The target was a type II toxin-antitoxin system PemK/MazF family toxin from Streptomycetaceae.

Target sequence: MEGGAAPPGPGLRPQPGEIWWADVPYEDGPGSKDRPCLVLAVHRGAARVAKITSRYHDERPGVIPLPPGTVGDTHGRPSFLETDELREVRVRDFRRRVGAVDPLLWDQLRHL

Starting nanobody, numbered sequentially along the chain: EVQLVESGGGLVQAGGSLRLSCVASGITFGNGLNAWYRQPPGNERDWVATIYGDKTAYADSVKGRFTVSRDNAKNTLYLQMNSLEPEDTATYYCWDLRSRIWGQGTLVTVSS

Computed backbone of the complex, before any changes:
Amino acid sequence: MEGGAAPPGPGLRPQPGEIWWADVPYEDGPGSKDRPCLVLAVHRGAARVAKITSRYHDERPGVIPLPPGTVGDTHGRPSFLETDELREVRVRDFRRRVGAVDPLLWDQLRHL
Amino acid sequence: EVQLVESGGGLVQAGGSLRLSCVASGITFGNGLNAWYRQPPGNERDWVATIYGDKTAYADSVKGRFTVSRDNAKNTLYLQMNSLEPEDTATYYCWDLRSRIWGQGTLVTVSS
Repeated sequence: MEGGAAPPGPGLRPQPGEIWWADVPYEDGPGSKDRPCLVLAVHRGAARVAKITSRYHDERPGVIPLPPGTVGDTHGRPSFLETDELREVRVRDFRRRVGAVDPLLWDQLRHL
Repeated sequence: EVQLVESGGGLVQAGGSLRLSCVASGITFGNGLNAWYRQPPGNERDWVATIYGDKTAYADSVKGRFTVSRDNAKNTLYLQMNSLEPEDTATYYCWDLRSRIWGQGTLVTVSS
């Protein structure tokens, strides 16, 4: 068991293919921000994630539109997945599970 | 090798309809994630529509007027554009997640 403590119960720990709100470290400085993110892989104590944004659209090829409702109720507005800027987030920094992405979408993303 | 070729653009009067096509070679679209983007003159590229599996998603500005679809027998992605407005004037690009490539674009001009 990771860290010598019992893991959180099933469903309380991030799993690949799930979307969570988590404290995600900034790329270029100290600190973190609570952000929705897609869990790509889980290691002992940490997970590799892709951030989700809705503030503006970027022309970068790795920024992938998500269907409306993927990050909870967005009133039909799309969100975007930043697959070109992956982050490592400690499991204890995952705050709230939103849900799992569509299995067909996950099949496209699982090898990132 | 991998190539996406858009076609079907042209000049159309406001209120009219147009159907864009994107033919892939070197890859098979299948159930993968494909998208349409557009770049209005002098502006940044904006997301228009996405399809993966049997799911679709649309930008708010085109919802109800545009329909994305795919014909896997022809390895072709389509964008049906109805009730066109001058603001729809743009170069339209096809995009494929797996190969991460863009097509060359097809110009749509909507006149008043």

All structures and binding outcomes here were predicted computationally, not measured.

## Trial 1: L97P

The binder's CDR3 residue Leu97, here replaced by proline, had rested against target Ile64 and Gln108. With L97P, the binder was predicted to bind less tightly than the starting design, which remained the baseline. No reliable pose emerged. Proline probably lacked leucine's hydrophobic reach and may have constrained the loop.

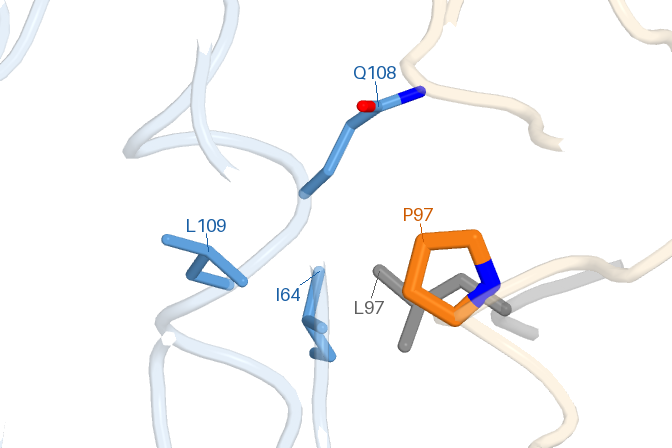
L97P beside target Ile64, Gln108 and Leu109, with the old side chain gray, the new one orange and target residues blue. Only one of the repeated predictions is pictured each time, with dashes for its possible hydrogen bonds; some don't hold up in repeat predictions, and the text doesn't count them.

## Trial 2: Y52R/K55Q

In CDR2, binder Tyr52 had covered target Pro67, Asp102, Leu104 and Leu105, while binder Lys55 touched the same aspartate. Y52R/K55Q made predicted binding worse, and the binder could not be placed with confidence. Losing an aromatic ring over a largely nonpolar patch was a plausible cause, though neither substitution was tested alone.

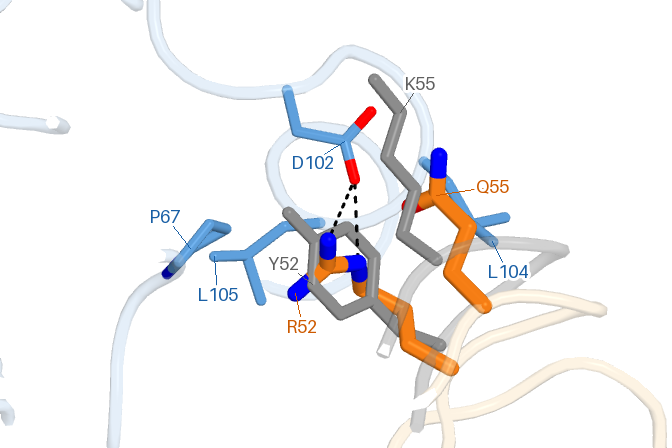
Y52R/K55Q with target Pro67, Asp102, Leu104 and Leu105.

## Trial 3: N31S

Asn31, in the binder's CDR1, had only grazed target Gln108. I judged N31S neutral for predicted binding, and it was not kept. Serine made the same marginal contact, so shortening the side chain probably gave up little.

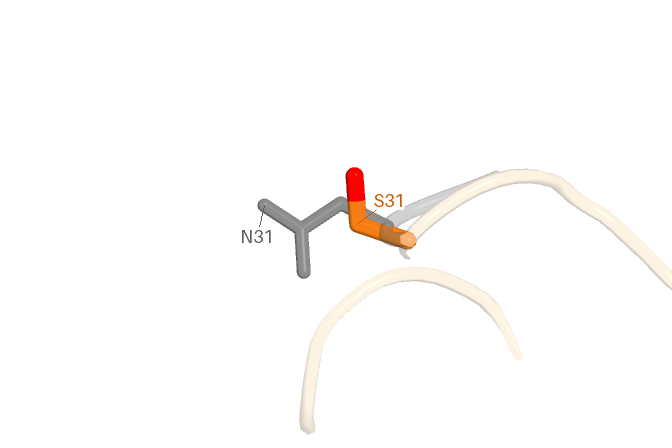
N31S, with no target residue near enough to draw.

## Trial 4: N31D

This substitution put a negative charge at binder position 31, where asparagine had lightly touched target Gln108. With N31D, the modelled binder held about as tightly, and the baseline stood. Aspartate also just brushed Gln108, suggesting that this side chain was peripheral.

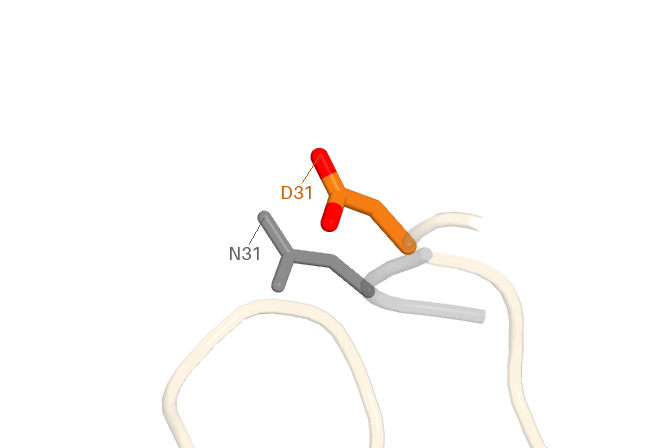
N31D, with no target residue within drawing distance.

## Trial 5: R100I

Binder Arg100, in CDR3, had made glancing contact with target Thr83 and Leu112. R100I worsened computed binding and left no dependable pose. Such faint contacts did not explain the loss.

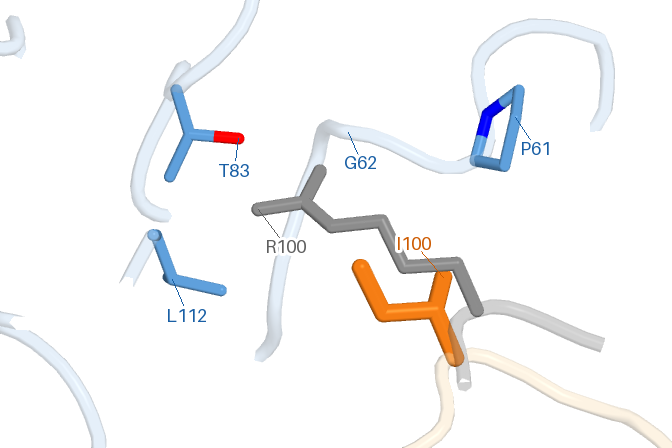
R100I with target Pro61, Gly62, Thr83 and Leu112.

## Trial 6: G32R/R100G

Binder Gly32, in CDR1, had skimmed target Gln108, and binder Arg100 had just reached target Thr83 and Leu112. I counted G32R/R100G a loss for predicted binding. The pose was uncertain. Both trials removing Arg100 had fared worse, hinting that it mattered, although the bulky new Arg32 could also have contributed.

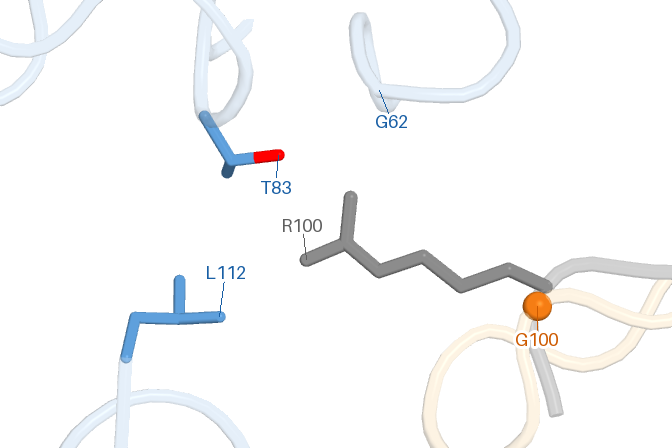
R100G with target Gly62, Thr83 and Leu112.

## Trial 7: L97G

Glycine removed the side chain that binder Leu97 had laid against target Ile64 and Gln108. With L97G, the binder was expected to bind less tightly, and no convincing pose was found. A flexible residue had now lost ground just as rigid proline had, pointing to the missing leucine packing as the shared cause.

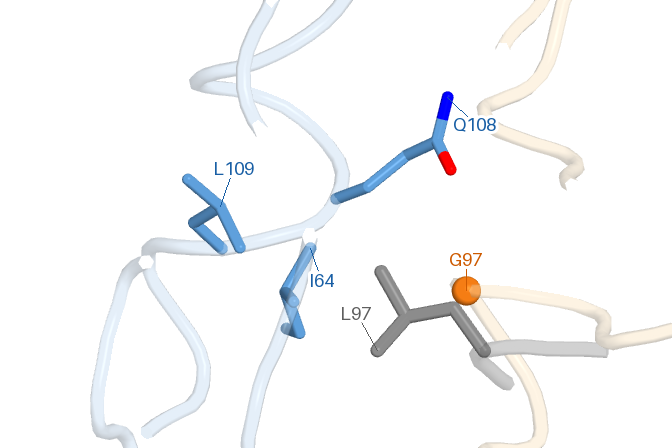
L97G with target Ile64, Gln108 and Leu109.

## Trial 8: A57R

Ala57, in the binder's CDR2, had no consistent contact with the target. A57R made modelled binding worse, with no trustworthy pose. No lost contact accounted for this, but a long, charged side chain may have been hard to fit beside the target.

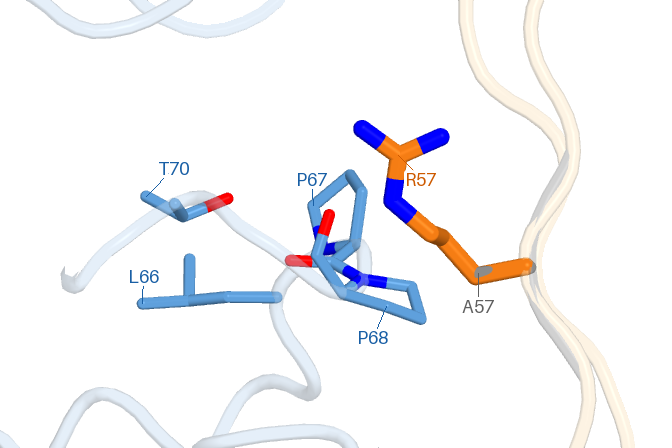
A57R laid onto the earlier design's pose, with target Leu66, Pro67, Pro68 and Thr70.

## Trial 9: W95I

Binder Trp95, in CDR3, had leaned on target Pro61 and Ile64. I rated W95I a setback for predicted binding. The binder's placement became uncertain. Isoleucine is also hydrophobic, but its smaller, branched shape probably could not stand in for a broad aromatic face.

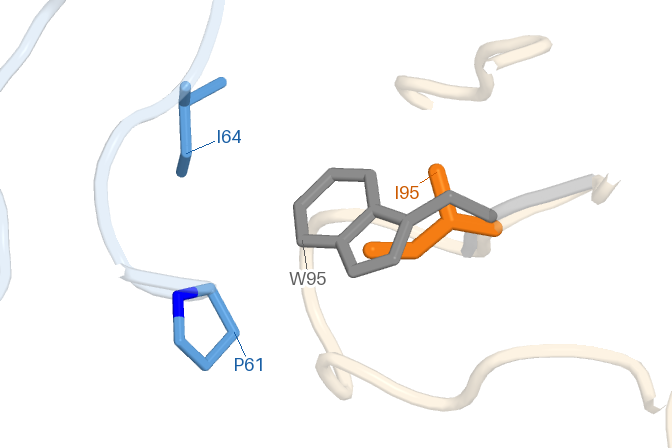
W95I with target Pro61 and Ile64.

## Trial 10: G32L/W95F

These substitutions enlarged binder Gly32, which had scarcely reached target Gln108, and shrank the ring of binder Trp95, which had met target Pro61 and Ile64. With G32L/W95F, predicted binding was about as tight as before, and neither was carried forward.

In a shifted pose, Leu32 lay against target Gln108, and Phe95 against target Ile64 and Pro65. Binder Tyr37 took over target Pro65 and Phe80 from binder Trp47, while binder Leu33 left target Ile64. A smaller aromatic may have sufficed at position 95, or gains and losses may have cancelled.

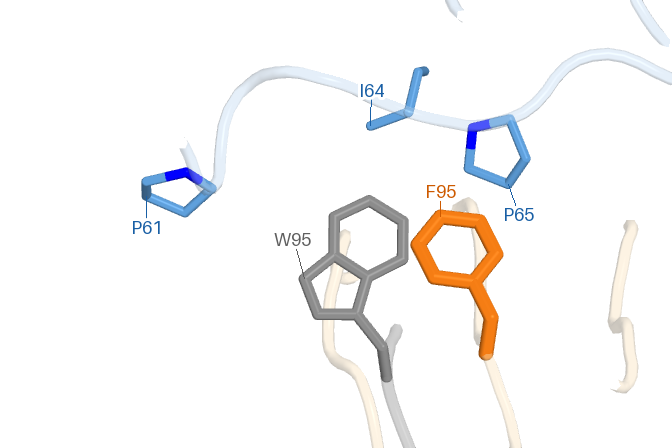
W95F with target Pro61, Ile64 and Pro65.

## Trial 11: G53K

Gly53, in the binder's CDR2, had made only faint contact with target Leu104. G53K made predicted binding far better and became the baseline.

Lys53 formed a salt bridge with target Asp102. The pose shifted, moving binder Leu33 from target Ile64 onto Pro65 and Pro67, and bringing binder Glu44 near the like-charged target Asp58. Pairing with the acid beside the hydrophobic patch probably anchored the new arrangement and outweighed that repulsion.

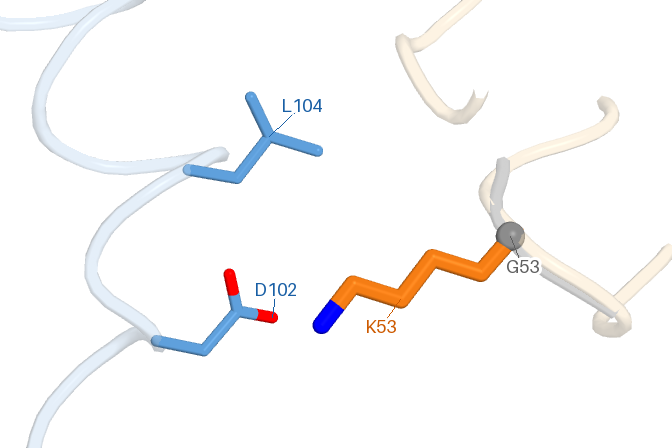
G53K with target Asp102 and Leu104, the old binder laid onto the new pose.

## Trial 12: G32S

In the new baseline, binder Gly32 had brushed target Leu104 and Gln108. I called G32S a winner for predicted binding, and it joined G53K in the baseline.

Ser32 hydrogen-bonded to target Gln108. Binder Asn31 gained a backbone hydrogen bond to that glutamine and contact with target Leu104, which binder Tyr52 relinquished, and binder Leu33 reached target Leu105. The small hydroxyl-bearing side chain likely helped seat CDR1 along the target helix.

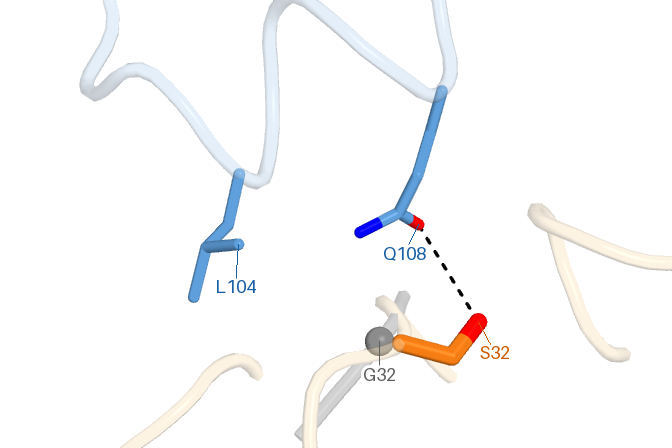
G32S with target Leu104 and Gln108.

## Trial 13: L33N/Y52A

Binder Leu33 had nestled against target Pro65, Leu66, Pro67 and Leu105, with a backbone hydrogen bond to Gln108. Binder Tyr52 had covered target Pro67, Asp102 and Leu105, hydrogen-bonding to Asp102 and the Leu105 backbone. With L33N/Y52A, the binder was predicted to bind far less tightly, and no reliable pose remained. Stripping both large side chains from the nonpolar patch was the likely cause, though their shares could not be separated.

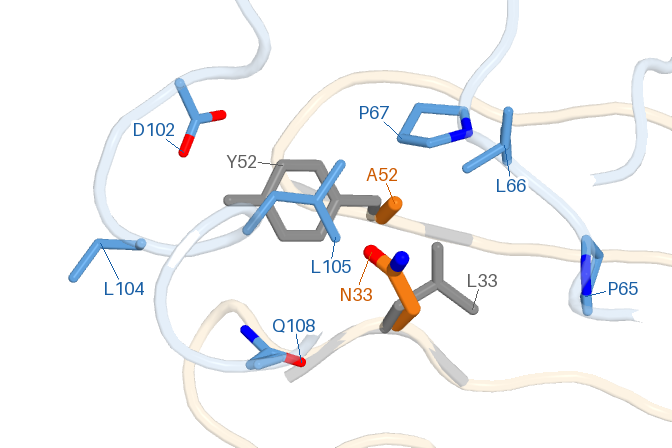
L33N/Y52A laid onto the earlier design's pose, with target Pro65, Leu66, Pro67, Asp102, Leu104, Leu105 and Gln108.

## Trial 14: K55R

Binder Lys55 had been resting on target Pro68. K55R made computed binding worse and was dropped. Arginine kept that contact, added target Pro67 and formed a salt bridge with target Asp102, so the contacts did not explain the decline. Competition with binder Lys53 for the same acid was one possibility.

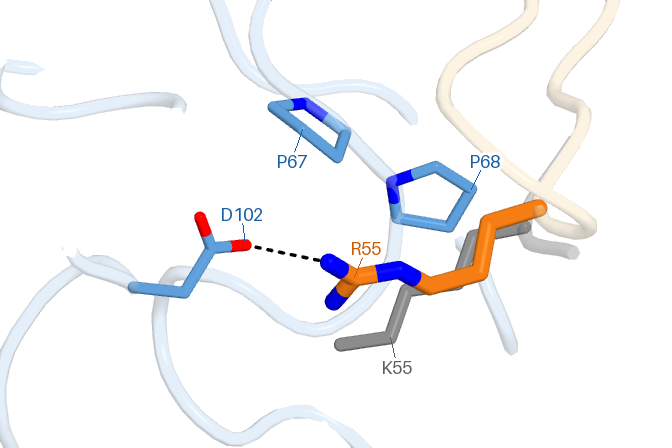
K55R with target Pro67, Pro68 and Asp102.

## Trial 15: A57I

By this stage, binder Ala57 sat against target Pro68. I counted A57I a heavy loss for predicted binding. Ile57 touched target Pro67 instead, while binder Leu33 and Tyr52 both lost that proline, and Leu33 also lost target Pro65. Together with A57R, this suggested that bulk at position 57 crowded the interface.

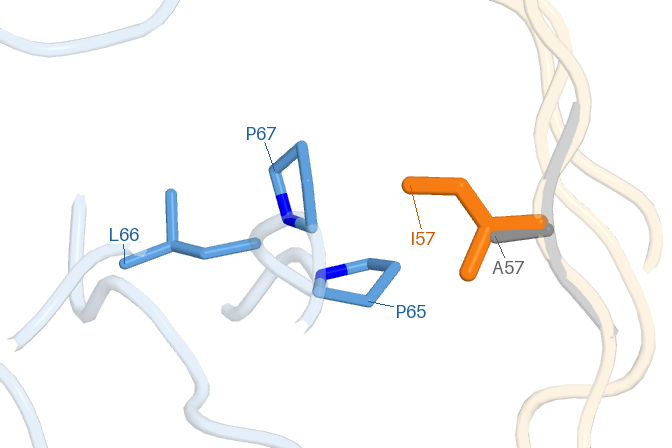
A57I with target Pro65, Leu66 and Pro67, the old binder laid onto the new pose.

## Trial 16: Y52F/T56I

Binder Tyr52 had combined ring packing with hydrogen bonds to target Asp102 and the Leu105 backbone, while binder Thr56, also in CDR2, grazed target Pro68. With Y52F/T56I, the modelled binder bound more tightly, and both substitutions entered the baseline.

Phe52 gave up the hydrogen bonds but kept target Pro67, Asp102 and Leu105 and added Leu104. Ile56 remained marginal, and binder Lys55 gained target Pro67. A fully nonpolar ring may have suited the patch better, but neither substitution could be credited alone.

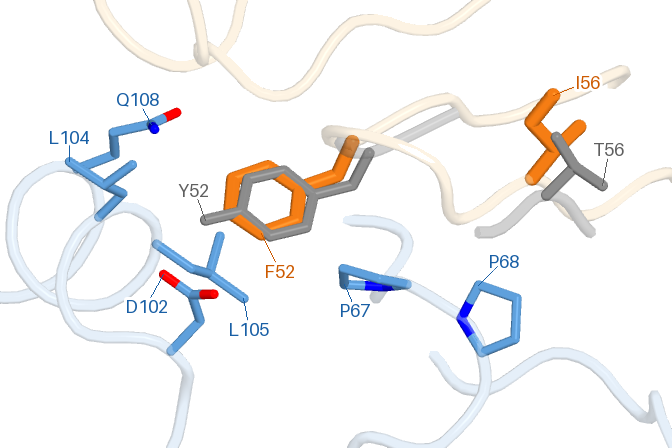
Y52F/T56I with target Pro67, Pro68, Asp102, Leu104, Leu105 and Gln108.

## Trial 17: F52A

Binder Phe52 had spanned target Pro67, Asp102, Leu104 and Leu105. F52A made predicted binding far worse. The binder adopted a different pose, in which Ala52 merely brushed target Leu112. This single substitution supported what the paired Y52R and Y52A trials had suggested: the ring probably held CDR2 on its patch.

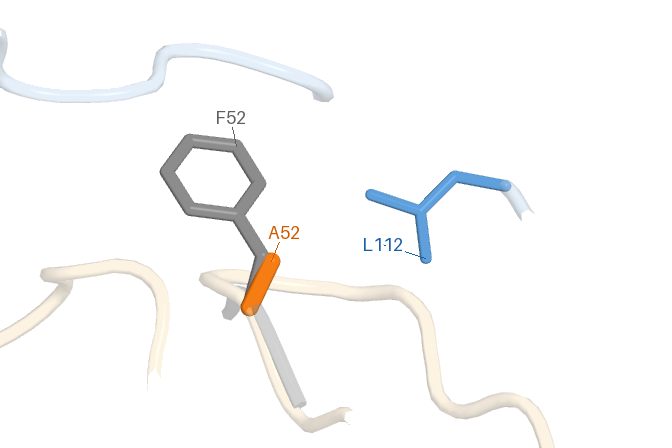
F52A with target Leu112, the old binder laid onto the new pose.

## Trial 18: L97E

Binder Leu97 had fitted against target Ile64, Gln108 and Leu109. I rated L97E a major setback for computed binding.

Glu97 retained only Ile64, and binder Ser32 and Leu33 lost their hydrogen bonds to target Gln108. A new salt bridge from binder Arg45 to target Glu59 did not compensate. Like proline and glycine, glutamate apparently could not replace leucine's packing, and its charge likely suited this nonpolar site poorly.

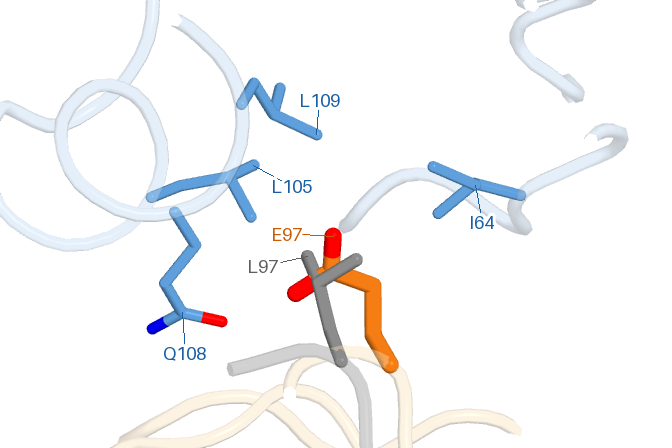
L97E with target Ile64, Leu105, Gln108 and Leu109.

## Trial 19: L33F

Binder Leu33 had contacted target Pro65, Pro67 and Leu105, its backbone hydrogen-bonded to Gln108. With L33F, the binder was predicted to bind far less tightly, and the baseline stood.

In a shifted pose, Phe33 touched target Pro65, Leu66 and Pro67 but not Leu105, and binder positions 31 and 33 lost their backbone bonds to target Gln108. The larger ring probably pushed CDR1 away from the helix.

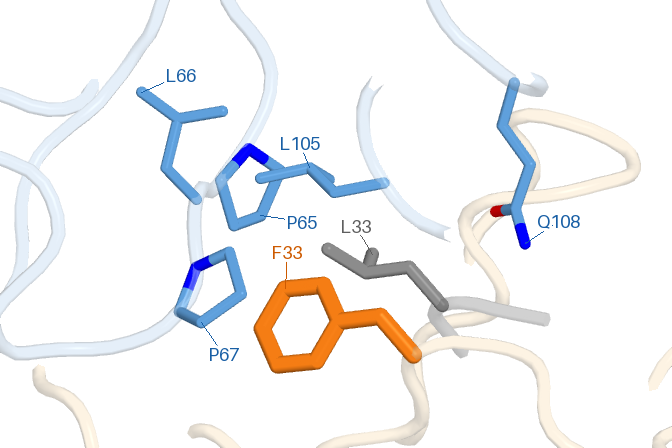
L33F with target Pro65, Leu66, Pro67, Leu105 and Gln108.

## What the predictions favored

The best design came from trial 16 and carried G32S/Y52F/G53K/T56I. Its predicted binding was far better than the starting design's, and its interface was modelled with confidence.

Final sequence: EVQLVESGGGLVQAGGSLRLSCVASGITFGNSLNAWYRQPPGNERDWVATIFKDKIAYADSVKGRFTVSRDNAKNTLYLQMNSLEPEDTATYYCWDLRSRIWGQGTLVTVSS

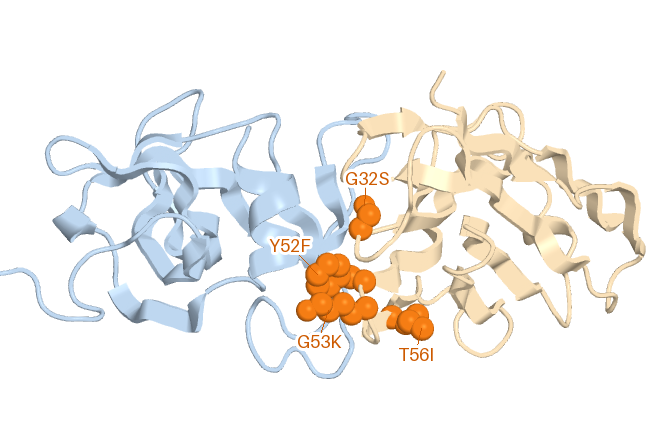
The final complex, with the target pale blue, the binder pale orange and side chains that differ from the start as orange spheres.

The predictions favored close-fitting hydrophobic cover over the target's Ile64 to Pro68 stretch and its helical Leu104, Leu105 and Leu109. On the binder, that meant leucines at 33 and 97, an aromatic ring at 52 and probably another at 95. Binder framework residues Tyr37 and Trp47 extended the interface to target Tyr56, with Trp47 also covering target Pro65, Pro78 and Phe80, though neither was varied.

Polar partners bordered this core. Binder Lys53, paired with target Asp102, brought the largest predicted gain, and binder Ser32 added a hydrogen bond to target Gln108. Binder Arg98, never varied, formed a salt bridge with target Asp107, while binder Arg100 hydrogen-bonded to the target's Gln108 backbone and appeared worth keeping.

In the binder, the predictions disfavored bulk at 57, phenylalanine at 33, arginine at 55, isoleucine at 95, loss of the ring at 52, and proline, glycine or glutamate at 97. An extra salt bridge did not always help. The favored designs kept the hydrophobic core seated and CDR1 hydrogen-bonded to target Gln108.